User: What chemical problem does this site on the PX domain-containing protein from Coccinellidae pose for a minibinder?
Target sequence: MTQISGGEKKNLVFEIISARIQEEVNERKYVIYNLQVRHLSGNDDLRPSLIERRYSQFLNLYNSLKIEYPELLVSIDFPKKVLLGNFDNDLISTRSIGFETLLKHIAANSLLRNSKSLVIFLQEPEVTQAKELMAKNLHGQFPY
Starting binder: SSPFKHLTEEEFFSLLRAYLEAGDTAMARALLRAYREEVPGDDAGNDEAVMARLRDVLRRYRLQ

Co-folded model of the target and the binder:
């Protein structure tokens, strides 16, 4: 196969399948967006992935792509950062649509779907949230 | 529970300045309280630029 990486990612499908408010015992809550990443057809047998992402991670992806390929992002109306109302269901819903629109735009363009920014975004550790939860439990339950 | 809608950074600061210019410190304080109580842990709570801008506005109007 001489067509490397770019052709392999043209069948990439993104969906924001749900969102939730994650409440923490010790203070802070966040909105978690559940992102499904699928390969529909190809020679690479990548299983569908479910990834948890936060608004700031989508914002970083968008900003990084604007730096790499500014003219390709002109048509994208990315959900604006807010100081108040981050937990309003209407905002969460609007943001979910905006994130999915961005991801579908990325998937439709070979430069964007093969970008380093997208690779970094997809490889951000989900283990970080699991490690944070384990660290909280270890501290609270240690030595027990 | 807040009477304030979702506010972008510019909308928040425009409203805050409007209250301060009008001398409505009660509403300015209500807006500041809503910000402190509703900031999520990961999206806006640690924005150094926002916090610096807020401190500057509060210093100019001598509001603590």
């Amino acid at each position: 196969m001489t067509q490397i990486s770019g052709g392999e990612k043209k069948n990439l499908v993104f969906e924001i399948i749900s969102a939730r408010i994650q409440e923490e015992v010790n203070e802070r809550k966040y909105v978690i967006y559940n992102l499904q990443v699928r390969h529909l057809s190809g020679n690479d047998d990548l299983r569908p992935s479910l990834i948890e992402r936060r608004y700031s991670q989508f914002l970083n992806l968008y900003n990084s792509l604007k730096i790499e390929y500014p003219e390709l992002l002109v048509s994208i109306d990315f959900p604006k950062k807010v100081l108040l109302g981050n937990f309003d269901n209407d905002l969460i819903s609007t943001r979910s649509i905006g994130f999915e629109t961005l991801l579908k735009h990325i998937a439709a363009n070979s430069l964007l779907r093969n970008s380093k920014s997208l690779v970094i975004f997809l490889q951000e550790p989900e283990v970080t949230q699991a490690k944070e939860l384990m660290a909280k439990n270890l501290h609270g339950q240690f030595p027990y | 529970s807040s009477p304030f809608k979702h506010l972008t950074e510019e909308e928040f600061f425009s409203l805050l300045r409007a209250y301060l210019e009008a001398g409505d410190t009660a509403m300015a304080r209500a807006l500041l309280r809503a910000y402190r109580e509703e900031v999520p842990g990961d999206d806006a709570g640690n924005d150094e630029a926002v916090m610096a801008r807020l401190r500057d506005v509060l210093r100019r109007y001598r509001l603590q």

Advisor: The site is mostly loops, mixing greasy side chains with lysines and arginines. A binder has to cover the nonpolar patches without stranding charges or backbone polar groups away from water. All structures and outcomes here come from computation, not experiment.

User: Tyr35, in the binder's second helix, rests against target Leu83. What does Y35P do?

Advisor: It underperforms the starting design in silico, and no reliable binding pose emerges. Proline lacks a backbone NH and probably disrupts the helix.

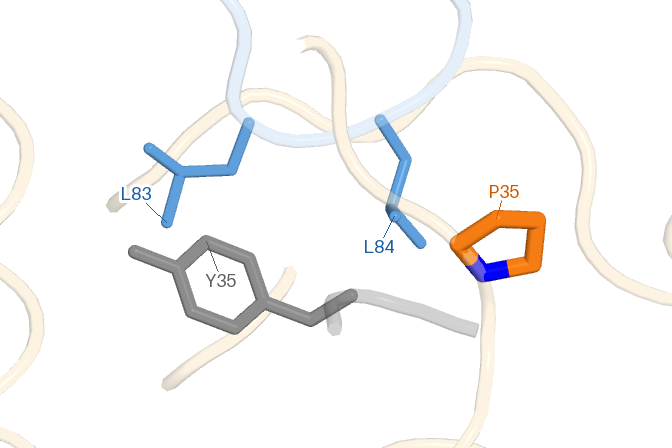
Y35P laid onto the earlier pose near Leu83 and Leu84, with the old side chain gray, the new one orange and target residues blue. The close-ups each come from a single predicted structure, whose polar contacts are dashed; some don't hold up in repeat predictions, and the text doesn't count them.

User: What about F12T? Phe12, in the first helix, touches target Leu83 and Leu84.

Advisor: The ranking is essentially unchanged. Thr12 reaches only target Leu83, but new hydrogen bonds from binder His6 and Glu38 may compensate.

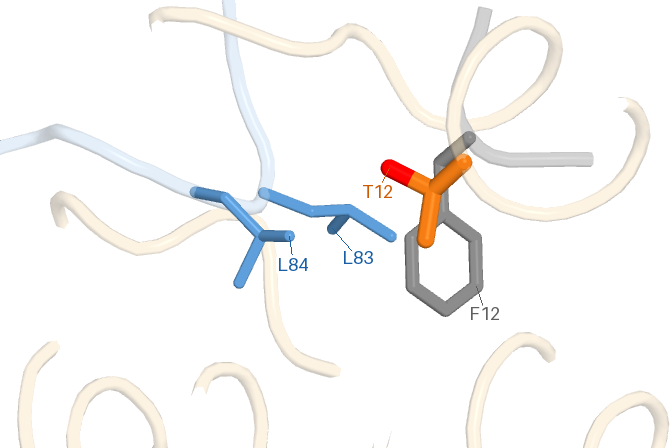
F12T beside target Leu83 and Leu84.

User: Binder loop residue Pro40 lies against target Asn86 and Phe87. And P40L?

Advisor: It ranks about level with the start. Leu40 meets target Arg28 instead, while binder Glu38 takes up Asn86 and Phe87, apparently an even trade.

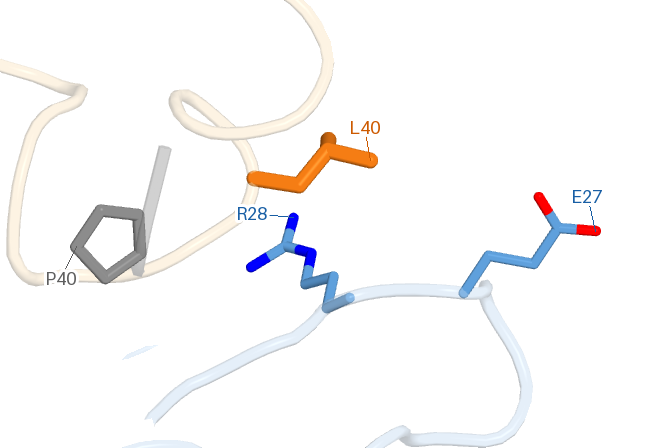
P40L near target Glu27 and Arg28, with the old binder laid onto the new pose.

User: How does A34G+P40V fare, changing that proline and a second-helix alanine that contacts target Leu84?

Advisor: It ranks neither better nor worse. The pose shifts, Gly34 only grazes Leu84, and the Val40 backbone hydrogen-bonds to target Arg28. Losses and gains may cancel.

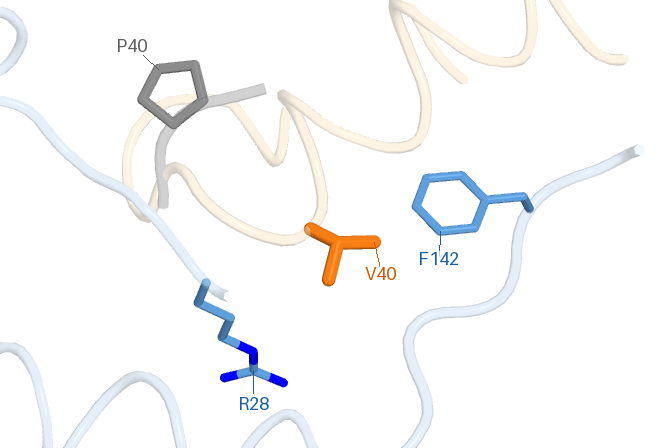
P40V near target Arg28 and Phe142, with the old binder laid onto the new pose.

User: Binder loop residue Thr8 leans on target Lys80. What happens with T8M+P40L?

Advisor: This design ranks far worse and has no dependable pose. P40L alone is neutral, so suspicion falls on Met8 or the combination. Threonine may help cap the first helix, which methionine does poorly.

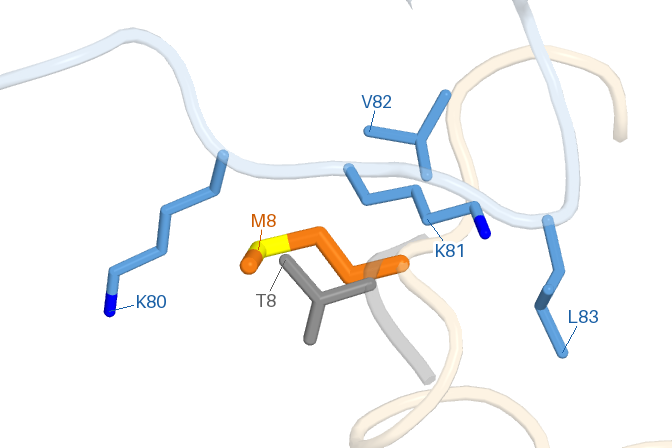
T8M laid onto the earlier pose near target Lys80, Lys81, Val82 and Leu83.

User: And E9L, where the first helix meets target Leu83 through a glutamate?

Advisor: It underperforms by a wide margin in silico, leaving the binder's placement uncertain. The contacts don't explain why, but a greasy neighbor does not guarantee that leucine will suit a position.

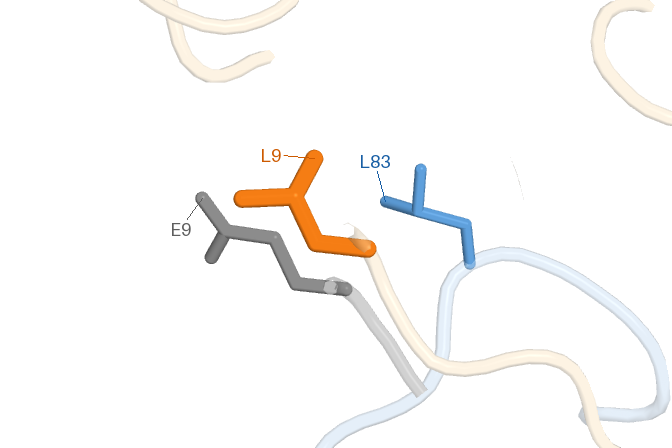
E9L beside target Leu83.

User: What does Y35P+P40E do to the contacts with target Leu83, Asn86 and Phe87?

Advisor: The design ranks worse. Pro35 has no consistent target contact and Glu40 merely brushes target Arg28. The outcome resembles Y35P alone, so the helical proline could account for it.

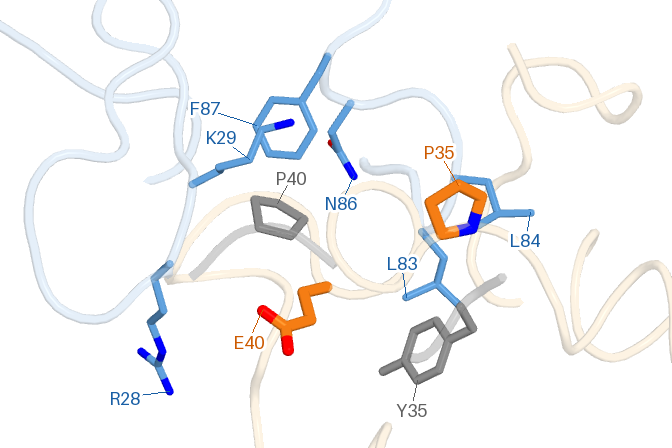
Y35P+P40E near target Arg28, Lys29, Leu83, Leu84, Asn86 and Phe87.

User: In the binder's loops, His6 touches target Gly85 and Leu91, while Val39 has no stable partner. What about H6E+V39M?

Advisor: It outperforms the start in silico and becomes the current lead. Glu6 forms a salt bridge with target Lys80, and Met39 reaches target Arg28. Either the charge pairing or the longer side chain could be responsible.

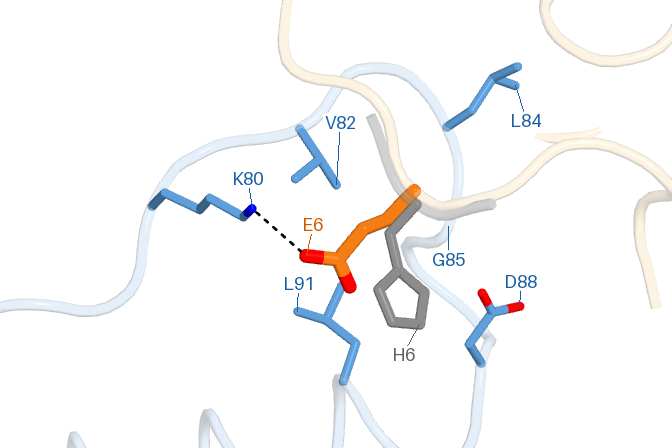
H6E near target Lys80, Val82, Leu84, Gly85, Asp88 and Leu91.

User: Binder loop residue Leu7 touches target Leu84 and pairs its backbone with Leu83 and Leu84. Glu38, in the second helix, lies along target Leu84 to Phe87, hydrogen-bonding to Gly85 and Asn86. How does L7H+E38Y do?

Advisor: It ranks far worse than the current lead, with no trustworthy pose. Histidine is more polar than leucine and tyrosine bulkier than glutamate, so either could upset the grip on this target loop.

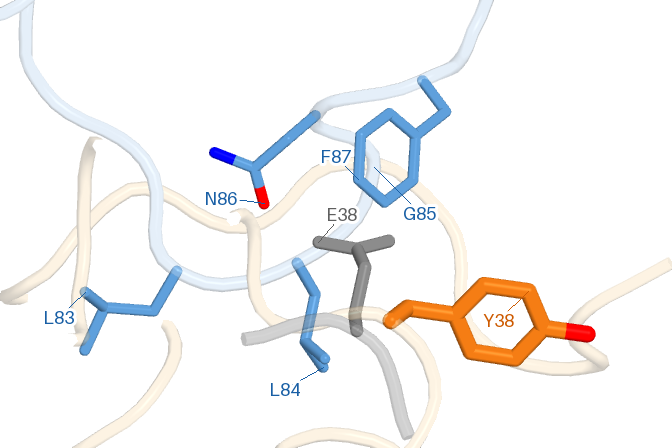
E38Y beside target Leu83, Leu84, Gly85, Asn86 and Phe87.

User: And K5Y, at a binder loop position that skims target Leu84?

Advisor: The ranking holds steady. Tyr5 is just as peripheral, so its ring probably buries little surface.

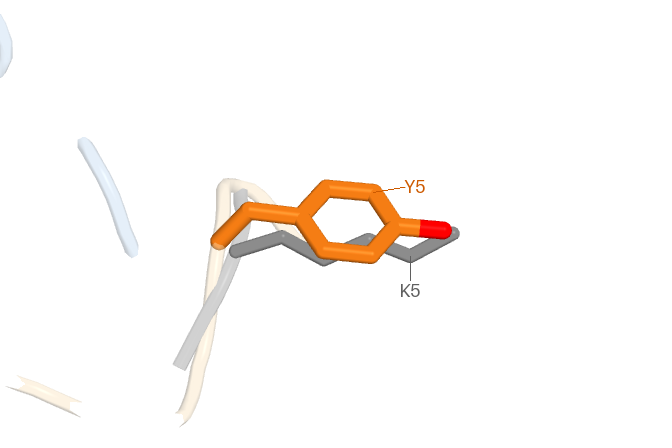
K5Y, with no target residue close enough to draw.

User: What about L7F, at the leucine paired with target Leu83 and Leu84?

Advisor: That underperforms the current lead in silico. Phe7 keeps the backbone hydrogen bonds and the Leu84 contact, but binder Glu38 loses target Phe87. The ring may fit less comfortably than leucine's branched chain.

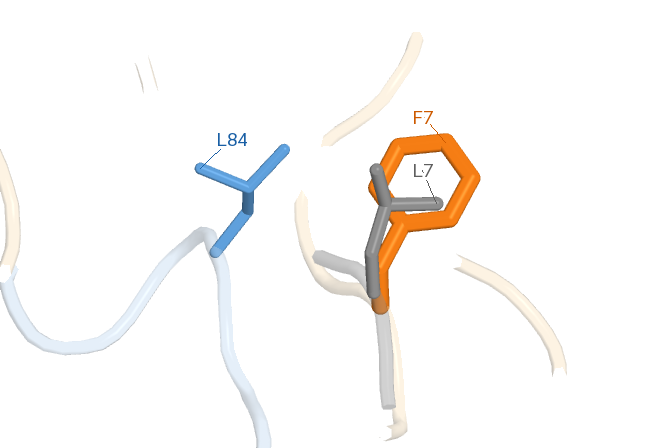
L7F beside target Leu84.

User: Ser1, at the binder's tip, makes no lasting target contact. Does S1H matter?

Advisor: It ranks much the same. His1 also stays unengaged, as expected of a loose terminus.

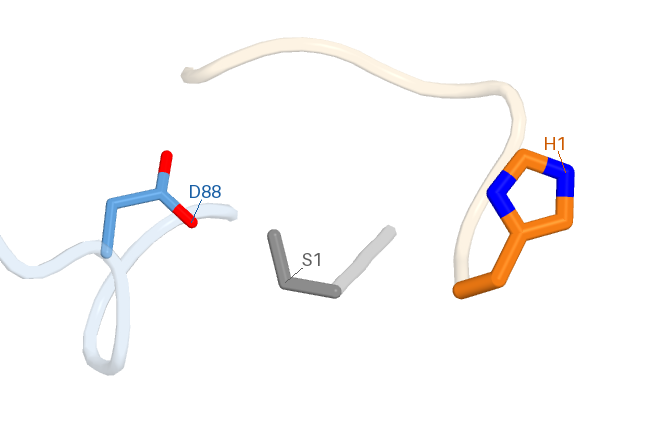
S1H near target Asp88.

User: Binder loop residue Gly41 makes a backbone hydrogen bond with target Lys29. What does G41A do?

Advisor: It ranks far better and is now the current lead. Ala41 keeps that bond and nestles against target Arg28 and Tyr30. Binder Leu32 and Tyr35 also gain target Tyr144 and Phe142, respectively, although Glu38 loses some contacts. The methyl group probably fills a small gap and steadies the loop.

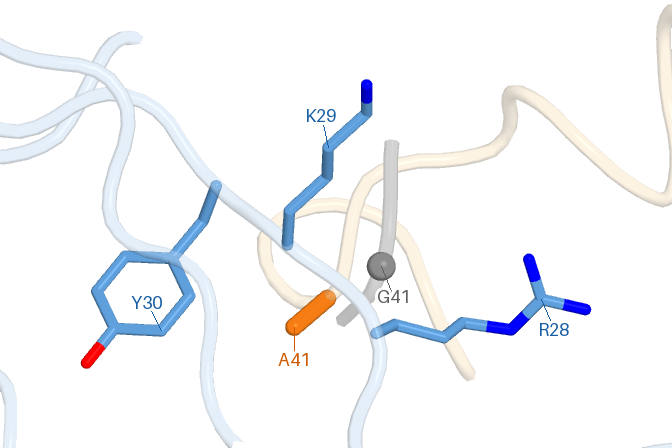
G41A beside target Arg28, Lys29 and Tyr30.

User: Glu37, in the second helix, only just reaches target Arg28. And E37Q?

Advisor: In silico it underperforms the current lead heavily. Gln37 has no persistent target contact, and binder Leu32 and Tyr35 lose target Tyr144 and Phe142. Attraction to Arg28 may matter, though so faint a contact hardly explains the size of the drop.

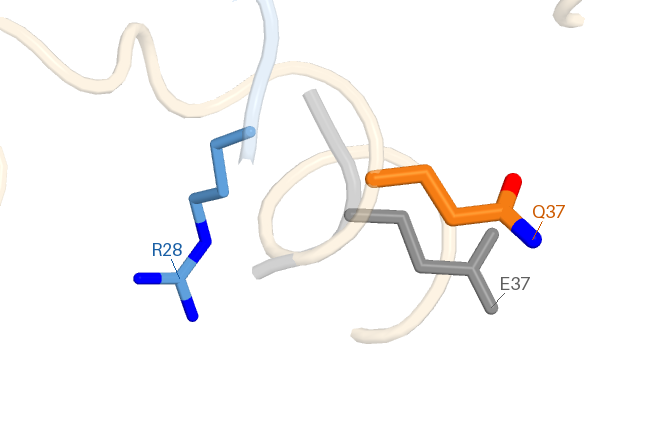
E37Q near target Arg28.

User: What about A41Q, where the alanine meets target Arg28, Lys29 and Tyr30?

Advisor: It ranks worse. Gln41 still touches Arg28 and Tyr30, but its backbone bonds to target Arg54 instead of Lys29, and neighboring binder residues lose contacts. The spot seems to suit a methyl group better than a long polar chain.

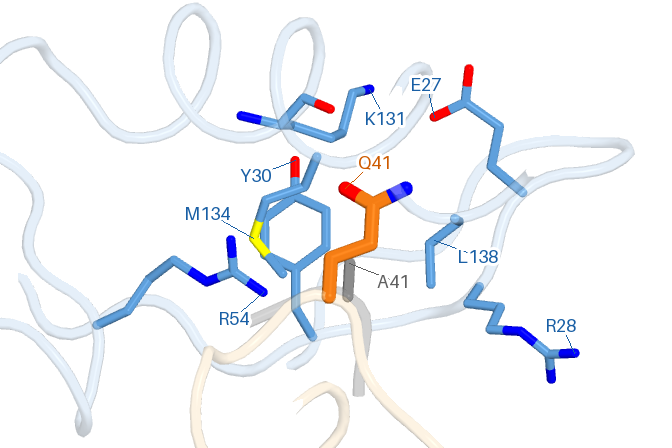
A41Q among target Glu27, Arg28, Tyr30, Arg54, Lys131, Met134 and Leu138.

User: Binder Glu6 pairs with target Lys80 but sits near Asp88, and third-helix Leu54 lightly touches target Pro143 and Tyr144. How does E6R+L54E fare?

Advisor: It ranks far worse than the current lead. Arg6 gives up the salt bridge and lies against target Val82, Gly85 and Leu91, while Glu54 disengages. Target Phe142 and Tyr144 lose contacts too. Charge reversal, a new charge beside a nonpolar patch, or both could be responsible.

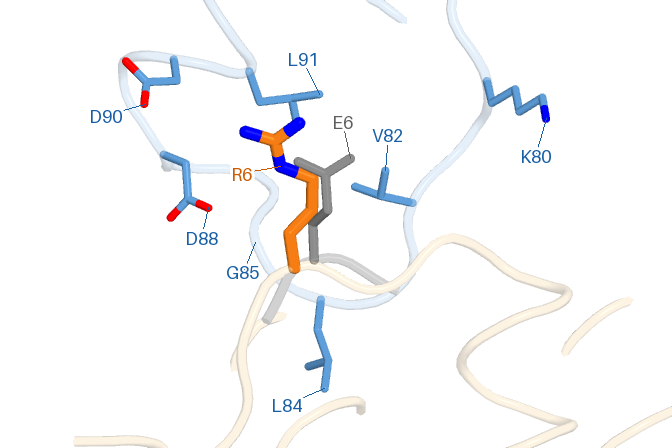
E6R near target Lys80, Val82, Leu84, Gly85, Asp88, Asp90 and Leu91.

User: Binder Tyr35 now touches target Leu83 and Phe142. What does Y35L do?

Advisor: It outperforms the current lead in silico and replaces it. Leu35 keeps both contacts and adds target Leu84. Unlike proline, leucine favors a helix, and it probably fits this nonpolar cluster more snugly than tyrosine.

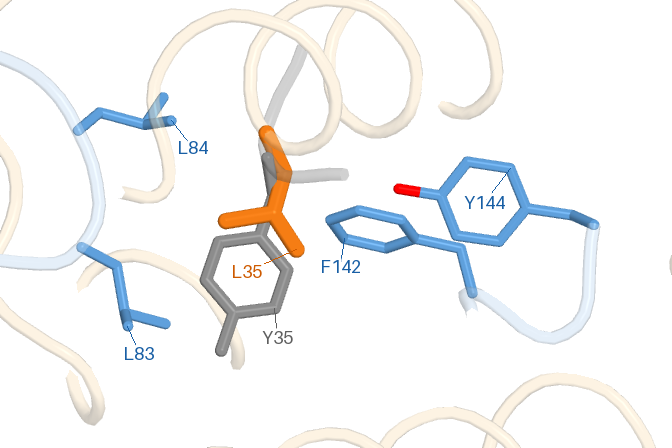
Y35L among target Leu83, Leu84, Phe142 and Tyr144.

User: Which design ranks best overall?

Advisor: The one carrying H6E+Y35L+V39M+G41A, which ranks far better than the start and has a confidently predicted interface.
Final binder: SSPFKELTEEEFFSLLRAYLEAGDTAMARALLRALREEMPADDAGNDEAVMARLRDVLRRYRLQ

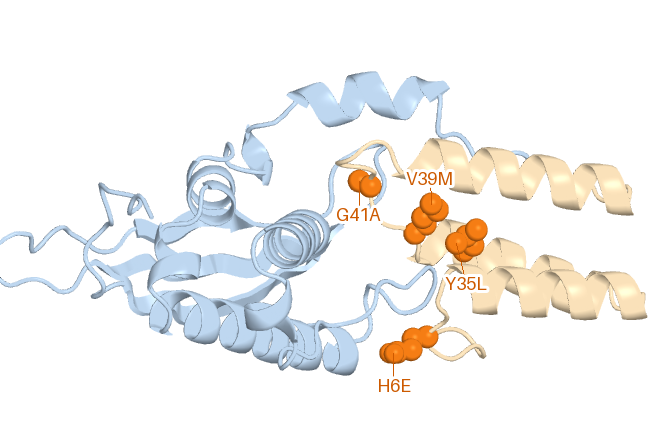
The final complex, with the target pale blue, the binder pale orange and the side chains that differ from the start as orange spheres.

User: So what does this target want from a binder?

Advisor: The predictions favor nonpolar cover for target Leu83 and Leu84, with leucines at binder positions 7 and 35 and backbone pairing from Leu7. They favor a small alanine at 41 against target Arg28 and Tyr30. In the final model, binder Leu32, Leu35, Arg36, Met39 and the third helix also cover target Phe142 to Tyr144.

The predictions support keeping binder Thr8, Glu9, Glu37 and Glu38, plus Glu6 facing target Lys80, though the evidence at 6, 8 and 38 comes from paired substitutions. Binder positions 1, 5, 12 and 40 tolerate the single substitutions tried. The changes to avoid are proline at 35, an aromatic ring at 7, a long polar side chain at 41, and removing the charge at 9 or 37.